Shaping a Minibinder for a Methanocella Enzyme

How can a small protein cover aromatic rings and other nonpolar groups while also accommodating the acidic and basic side chains among them? That is the problem posed by this site on a putative gamma-glutamylcyclotransferase from Methanocella. All structures and binding outcomes here are computed rather than measured, and may be mistaken.

The target sequence: MFNTIFVYGTLRDPDVLSRLLRRVPPMKPARVEGYRKYFDHDAGYPMAIKEKGSVIEGALMTGIGSRDLSTLDDYEGVRKGLYKRITVQVLPAGSKTPVEAFMYVKGSSGDL

The starting binder, 81 residues long: MKLRPIRIRFRNDKGEINVKVHPFSNSKDFLIARARAVLKSIAEEEGSSNVEVEIEFNGKKREAKSVEEALRIVEELIESA

Predicted starting complex, target first:
């Protein structure tokens, strides 16, 4: 059982993936509509928020088992509310047919 | 023991960004990966020319004059904890 993740920030970095997963999973260019990427000056890294009409360019990362997914959730601080993992429709480069993937977006400690 | 946050103060001609990178787990590898990724992210956003980077971890302060040097220092400081 393998998951697909749309990545647009630090998880695109092979150095990060090697340290976390001990491999660099396959990635191919993709985009997600309805979200905007921005640099969060308090956190020092990119985040995504829902915004009608906006697009994020990134990549689809594949071959992610449940153990690896757990590791990525820890890296993204999901349990601490830094990011949250959602399901979105993603357009692979050169395709008109979206695929379902996970995506990390801005978490909100205030949305508890 | 329990890992502490690492603080990065990045300064160049355009301004200064000061962030605290939290370890979310007690893994040195996770903190190194995150701190290095944050530093690269800041450099991409602000530019990597004429930078001064101060890194503070466990009461030690180190300074770097390049992004490459700062990336090395982040790893050195956390590994030696």
């Amino acid at each position: 059982m393998f998951n697909t993740i749309f990545v647009y920030g630090t998880l695109r970095d092979p150095d990060v993936l090697s340290r976390l997963l001990r491999r660099v999973p396959p990635m191919k260019p993709a985009r997600v509509e309805g979200y905007r990427k921005y640099f969060d000056h308090d956190a020092g890294y990119p985040m995504a928020i829902k915004e009608k009409g906006s697009v994020i360019e990134g990549a689809l990362m594949t071959g992610i088992g449940s153990r690896d997914l757990s590791t990525l959730d820890d890296y993204e601080g999901v349990r601490k509310g830094l990011y949250k993992r959602i399901t979105v429709q993603v357009l692979p480069a050169g395709s008109k047919t979206p695929v379902e993937a996970f995506m990390y977006v801005k978490g909100s400690s205030g949305d508890l | 023991m329990k890992l502490r946050p690492i603080r990065i103060r990045f300064r160049n001609d355009k301004g200064e960004i000061n962030v605290k990178v939290h370890p979310f787990s007690n893994s040195k590898d996770f903190l190194i990966a995150r701190a290095r990724a944050v530093l690269k992210s800041i450099a991409e956003e602000e530019g990597s020319s004429n930078v001064e980077v101060e890194i503070e971890f466990n009461g030690k302060k180190r300074e770097a004059k390049s992004v490459e040097e700062a990336l090395r220092i982040v790893e050195e400081l956390i590994e030696s904890a």

Each trial makes one or more swaps in the current lead, the best binder so far. Swaps are always in the binder, and target residues are identified as such.

1. Would swapping phenylalanine 30 to valine, arginine 36 to tyrosine and serine 41 to tyrosine loosen the binder's grip? No, the predicted grip stays about the same, and the starting design is kept. In the first helix, Val30 loses target Thr71, Tyr36 gives up a salt bridge to target Asp15, and Tyr41 trades target Tyr45 for Phe39 and Pro46. A new salt bridge from binder Asp29 to target Arg19 may offset the losses.

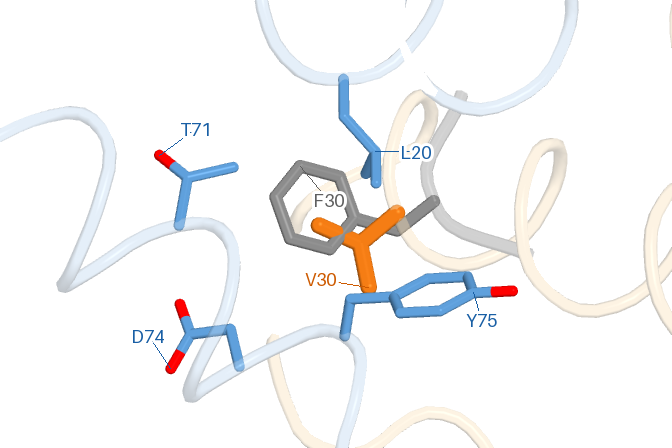
Phenylalanine 30 to valine, with the old side chain gray, the new one orange, and target Leu20, Thr71, Asp74 and Tyr75 blue. Here and below, any dashes link polar atoms that lie close in one sampled model; the text counts only contacts that most of the models share.

2. Would alanine 37 to glycine disrupt binding? No, modelled binding looks undisturbed, though the swap is not adopted. Removing this first-helix methyl group leaves only a glancing contact with target Thr10, while binder Ala33 gains target Leu20, perhaps in compensation.

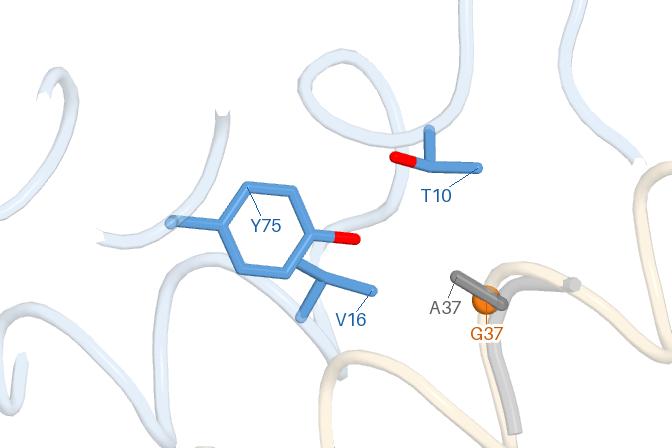
Alanine 37 to glycine, beside target Thr10, Val16 and Tyr75.

3. Do valine 19 to phenylalanine, arginine 34 to tryptophan and glutamate 75 to lysine reduce the binder's hold? Yes, the predicted hold falls sharply, and the swaps are dropped. In the current lead, Val19 touches target Ala43, Arg34 hydrogen-bonds to target Tyr45 and the Tyr75 backbone, and Glu75 pairs with target Arg19. The variant cannot be placed reliably, so its contacts are unknown.

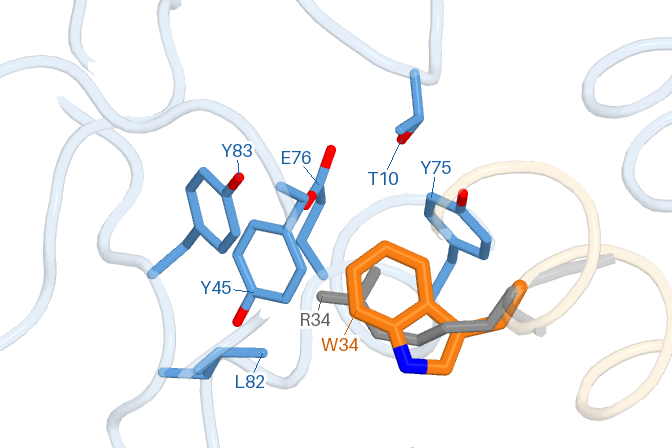
Arginine 34 to tryptophan, overlaid on the earlier pose near target Tyr45, Tyr75 and Glu76.

4. With glutamate 45 to lysine, would the binder lose grip? No, its grip is predicted to tighten, and this becomes the current lead. Glu45, in the first helix, rests against target Phe39, whereas Lys45 has no lasting partner. Elsewhere, binder Phe24 gains target Tyr45 and Tyr83 and a backbone hydrogen bond to target Lys80. The charge reversal may suit this rather acidic site, but local contacts do not explain the gain.

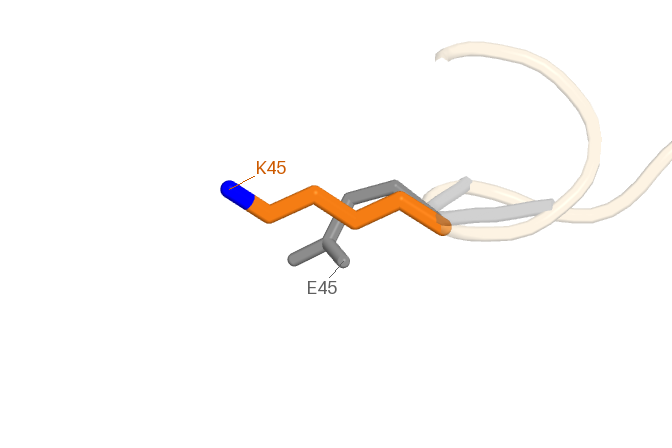
Glutamate 45 to lysine, with the old binder overlaid on the new pose and no target residue near enough to draw.

5. Would histidine 22 to phenylalanine, phenylalanine 30 to tyrosine and glutamate 75 to arginine disrupt binding? Yes, predicted binding weakens, and the current lead stands. Phe22, in a loop, gains target Asp42, but Tyr30 loses target Thr71 and Asp74. In the second helix, Arg75 puts a positive charge beside target Arg19, plausibly turning a salt bridge into repulsion.

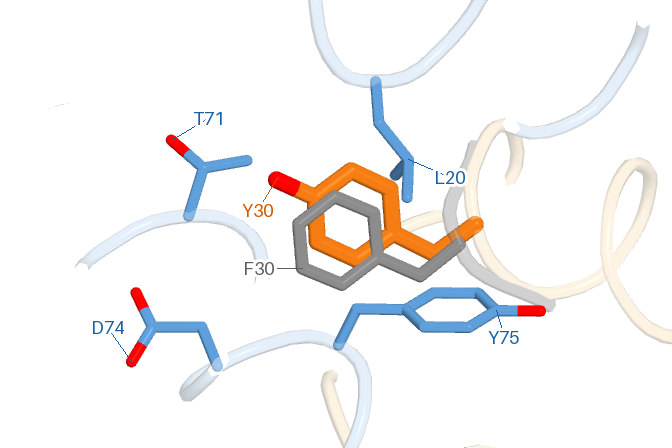
Phenylalanine 30 to tyrosine, among target Leu20, Thr71, Asp74 and Tyr75.

6. Do asparagine 18 to arginine, phenylalanine 30 to tyrosine and alanine 33 to tyrosine weaken the hold? Yes, the computed hold is greatly reduced, and none is kept. Beforehand, Asn18 only grazes target His41, Phe30 lies against target Leu20 and Tyr75, and Ala33 meets target Val16 and Arg19. A ring at 33 may crowd that close approach, but there is no dependable model of the complex to check.

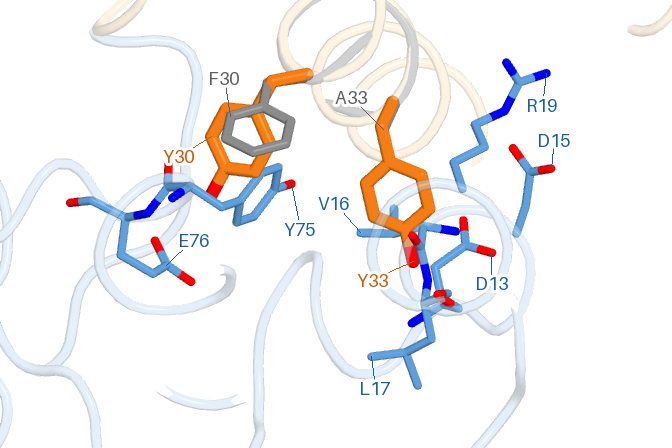
Phenylalanine 30 and alanine 33 each to tyrosine, overlaid on the earlier pose near target Val16, Arg19 and Tyr75.

7. Would valine 19 to isoleucine, arginine 36 to tyrosine and lysine 40 to glutamate cost the binder grip? Yes, its predicted grip loosens greatly, so the variant is set aside. Ile19 adds target Gly44, but the salt bridges from binder positions 36 and 40 to target Asp15 and Asp13 vanish. Since Tyr36 is tolerated in trial 1, the likelier culprit is Glu40, which faces target Asp13 with a like charge.

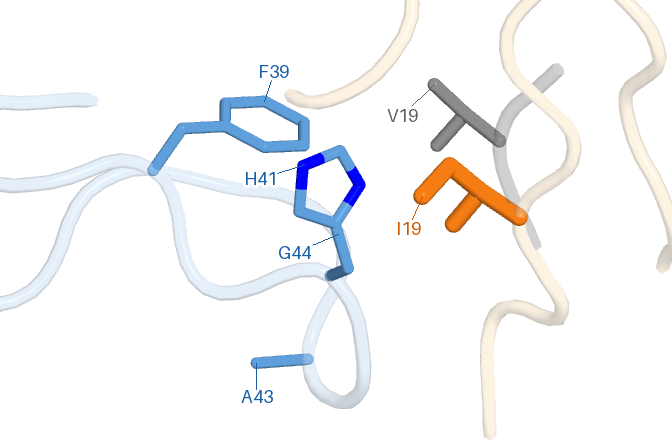
Valine 19 to isoleucine, beside target Phe39, His41, Ala43 and Gly44.

8. Would lysine 2 to arginine, alanine 37 to glycine and leucine 71 to lysine disturb binding? Yes, modelled binding suffers, and the swaps are discarded. Gly37 loses close packing on target Thr10 and Asp13, while binder positions 2 and 71 have no consistent target partner before or after. Glycine alone is neutral in trial 2, so one possibility is that Lys71 unsettles the binder's own fold.

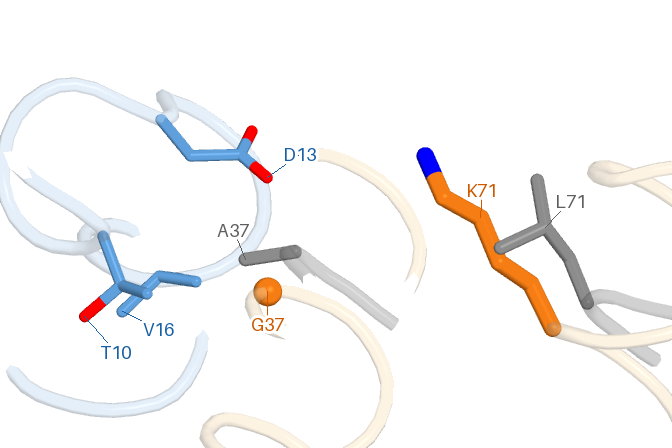
Alanine 37 to glycine and leucine 71 to lysine, with target Thr10, Asp13 and Val16.

9. Do phenylalanine 30 to isoleucine, arginine 36 to valine and asparagine 50 to glycine reduce the hold? No, the predicted hold becomes firmer, and all three carry forward. The binder shifts, with Ile30 keeping the ring's target partners and Ile32 reaching target Arg19. Val36 forfeits the salt bridge to target Asp15 but removes a positive charge beside target Arg19, which may be a worthwhile trade. Loop position 50 stays out of contact.

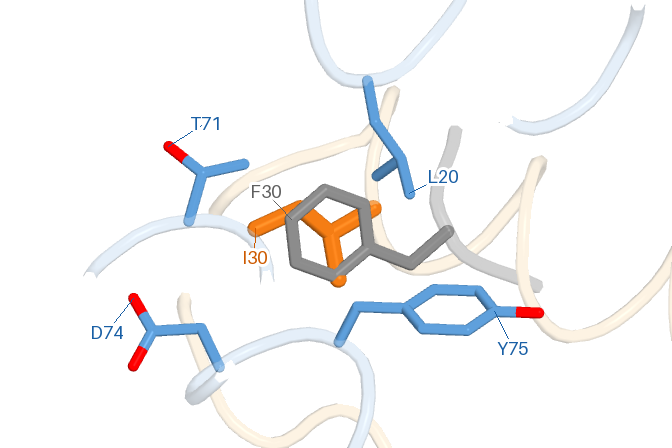
Phenylalanine 30 to isoleucine, among target Leu20, Thr71, Asp74 and Tyr75.

10. With arginine 34 to lysine, would the grip loosen? No, the expected grip is about the same, and arginine stays. Both side chains hydrogen-bond to target Tyr45 and the backbone of target Tyr75, suggesting that either long, positive donor can serve in this part of the first helix.

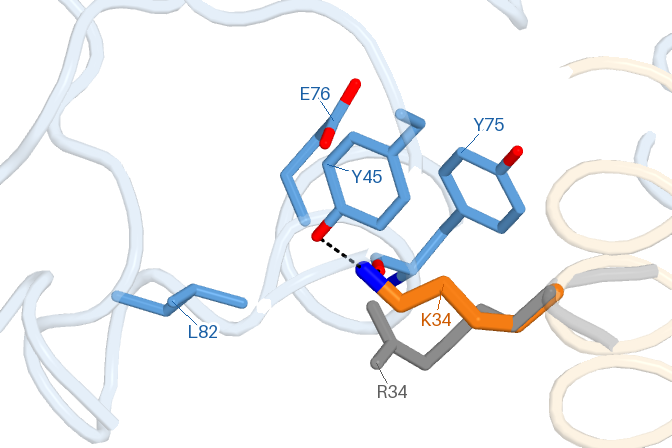
Arginine 34 to lysine, beside target Tyr45, Tyr75, Glu76 and Leu82.

11. Would aspartate 29 to glutamate, isoleucine 30 to valine and isoleucine 42 to valine disrupt binding? No, predicted binding is little changed, and the current lead remains. Glu29 keeps a salt bridge to target Arg22 but loses the one to Arg19, Val30 loses target Thr71, and Val42 settles against target Gly44. These changes along the first helix may roughly cancel.

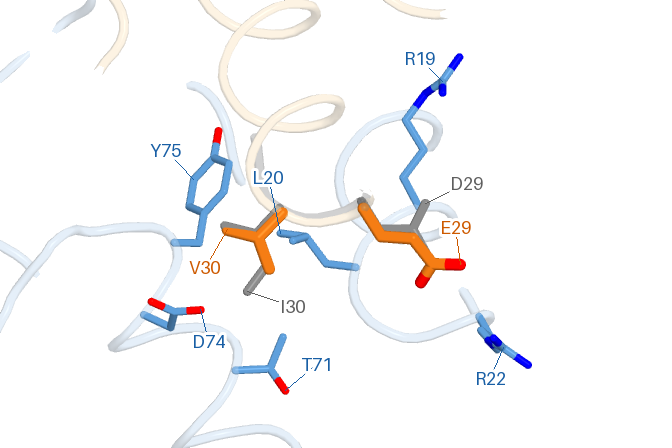
Isoleucine 30 to valine and aspartate 29 to glutamate, near target Arg19, Arg22, Thr71 and Tyr75.

12. Do serine 25 to valine and isoleucine 42 to valine lessen the hold? No, the modelled hold strengthens, and both join the current lead. Val25 presses against target Asp74, which the loop's serine only brushes, while position 42 still just skims target Phe39 and Gly44. The added loop packing may outweigh binder Ile30's loss of target Leu20 and Thr71, although neither swap is tested alone.

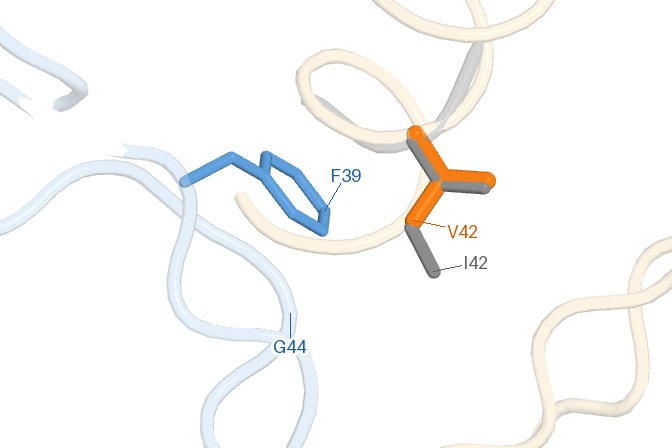
Isoleucine 42 to valine, beside target Phe39 and Gly44.

13. Would alanine 33 to phenylalanine, arginine 34 to phenylalanine and glutamate 75 to tyrosine loosen the grip? Yes, the predicted grip is far weaker, and the swaps are rejected. No trustworthy bound arrangement emerges. Ala33's snug place against target Leu20 and Tyr75 may be too small for a ring, and the other swaps remove the groups that bond to the target's Tyr75 backbone and Arg19.

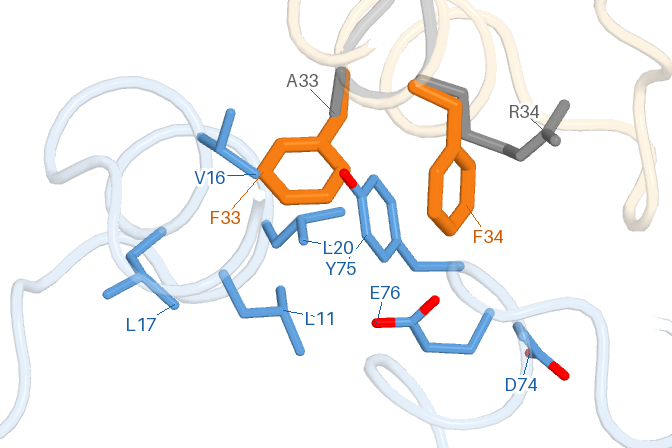
Alanine 33 and arginine 34 each to phenylalanine, overlaid on the earlier pose near target Leu20, Tyr75 and Glu76.

14. Would aspartate 13 to lysine, lysine 45 to glutamine and glutamate 79 to glutamine disrupt binding? No, predicted binding improves, and this variant becomes the current lead. Gln45 lies against target Phe39, as Lys45 does by this stage, and loop position 13 stays out of contact. Gln79 and binder Asp29 lose salt bridges to target Arg19, while binder Val36 and Val19 gain packing on target Arg19 and Ala43, respectively. These mixed changes do not clearly explain the improvement.

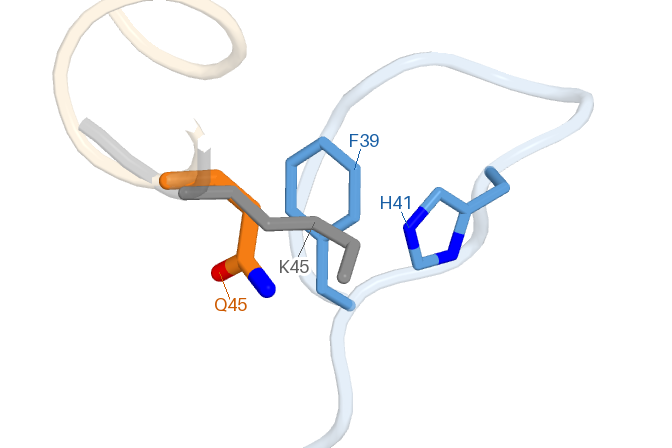
Lysine 45 to glutamine, beside target Phe39 and His41.

15. Do isoleucine 30 to valine and arginine 34 to aspartate reduce the hold? Yes, the computed hold drops steeply, and neither is retained. Val30 loses target Asp74. Asp34 still touches target Tyr75 but no longer hydrogen-bonds to its backbone. Since Val30 is tolerated in trials 1 and 11, suspicion falls on the short, negative aspartate, which cannot replace arginine as a donor.

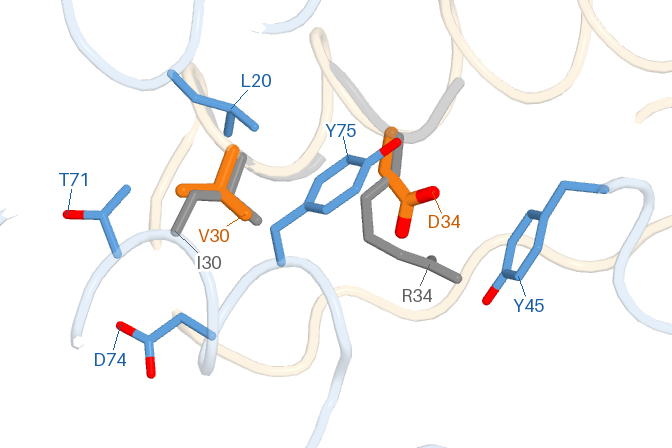
Isoleucine 30 to valine and arginine 34 to aspartate, near target Tyr45, Asp74 and Tyr75.

16. With phenylalanine 24 to tyrosine, valine 38 to alanine and glutamate 46 to aspartate, would the binder lose grip? Yes, its predicted grip loosens, so the current lead is unchanged. Tyr24 keeps target Gly77, Lys80 and Leu82 but loses Glu76. Ala38 meets target Tyr45 with a smaller side chain, and Asp46 gives up a faint contact with target His41. Thinner packing overall may be responsible.

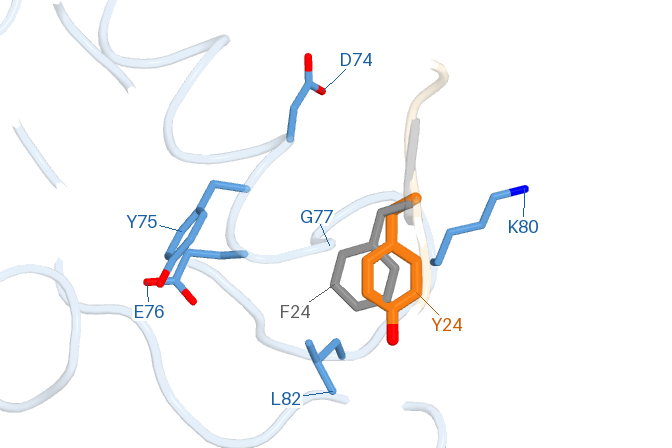
Phenylalanine 24 to tyrosine, near target Glu76, Gly77, Lys80 and Leu82.

17. Would isoleucine 32 to glutamate, valine 36 to aspartate and valine 42 to phenylalanine disrupt binding? Yes, modelled binding is severely disrupted, and the swaps are left behind. Glu32 and Asp36 both turn nonpolar contacts with target Arg19 into salt bridges. Phe42, however, trades target Gly44 for Phe39, and binder Val19 and Ser41 lose target Ala43 and Tyr45, respectively. The bulky ring may disturb that packing, and the added acids may suit the nearby target Asp15 poorly.

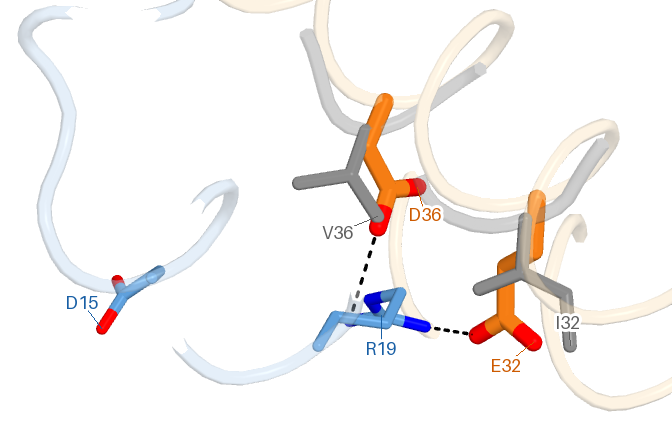
Valine 36 to aspartate and isoleucine 32 to glutamate, beside target Asp15 and Arg19.

The best design overall comes from trial 14 and builds on the swaps of trials 4, 9 and 12. It is predicted to bind far better than the starting design, with a confidently modelled interface.

Its sequence: MKLRPIRIRFRNKKGEINVKVHPFVNSKDILIARAVAVLKSVAEQEGSSGVEVEIEFNGKKREAKSVEEALRIVEELIQSA

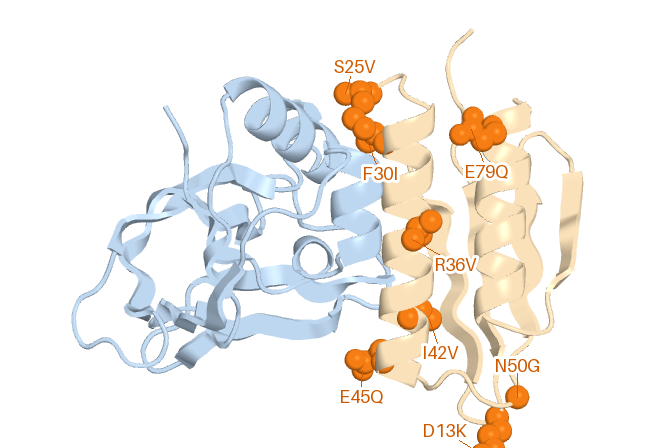
The final complex, with the target pale blue, the binder pale orange and side chains that differ from the start as orange spheres.

What does this target want from a binder? The predictions favor a first helix lined with compact side chains: Ile30 and Ala33 against target Tyr75, Val36 against target Arg19, Val38 and Ser41 against target Tyr45, and Val42 against target Gly44. Binder position 45, by target Phe39, does better with lysine than glutamate and ends as glutamine. Flanking the helix, strand residues Ile17 and Val19 cover the target from Phe39 to Gly44, while loop residues Phe24 and Val25 offer nonpolar surfaces to the target's Asp74 to Leu82 stretch.

The predictions also favor well-placed charges: arginine or lysine at 34 to reach the target's Tyr75 backbone, Lys40 facing target Asp13 and Asp15, and Glu75 facing target Arg19. They disfavor variants with rings at binder positions 33, 34 or 42, tyrosine at 30, acids at 34 or 40, or a positive charge at 75, and extra acids at 32 and 36 do not guarantee a gain even when they form salt bridges. These cautions all come from combined swaps, so the blame on any one residue remains an inference.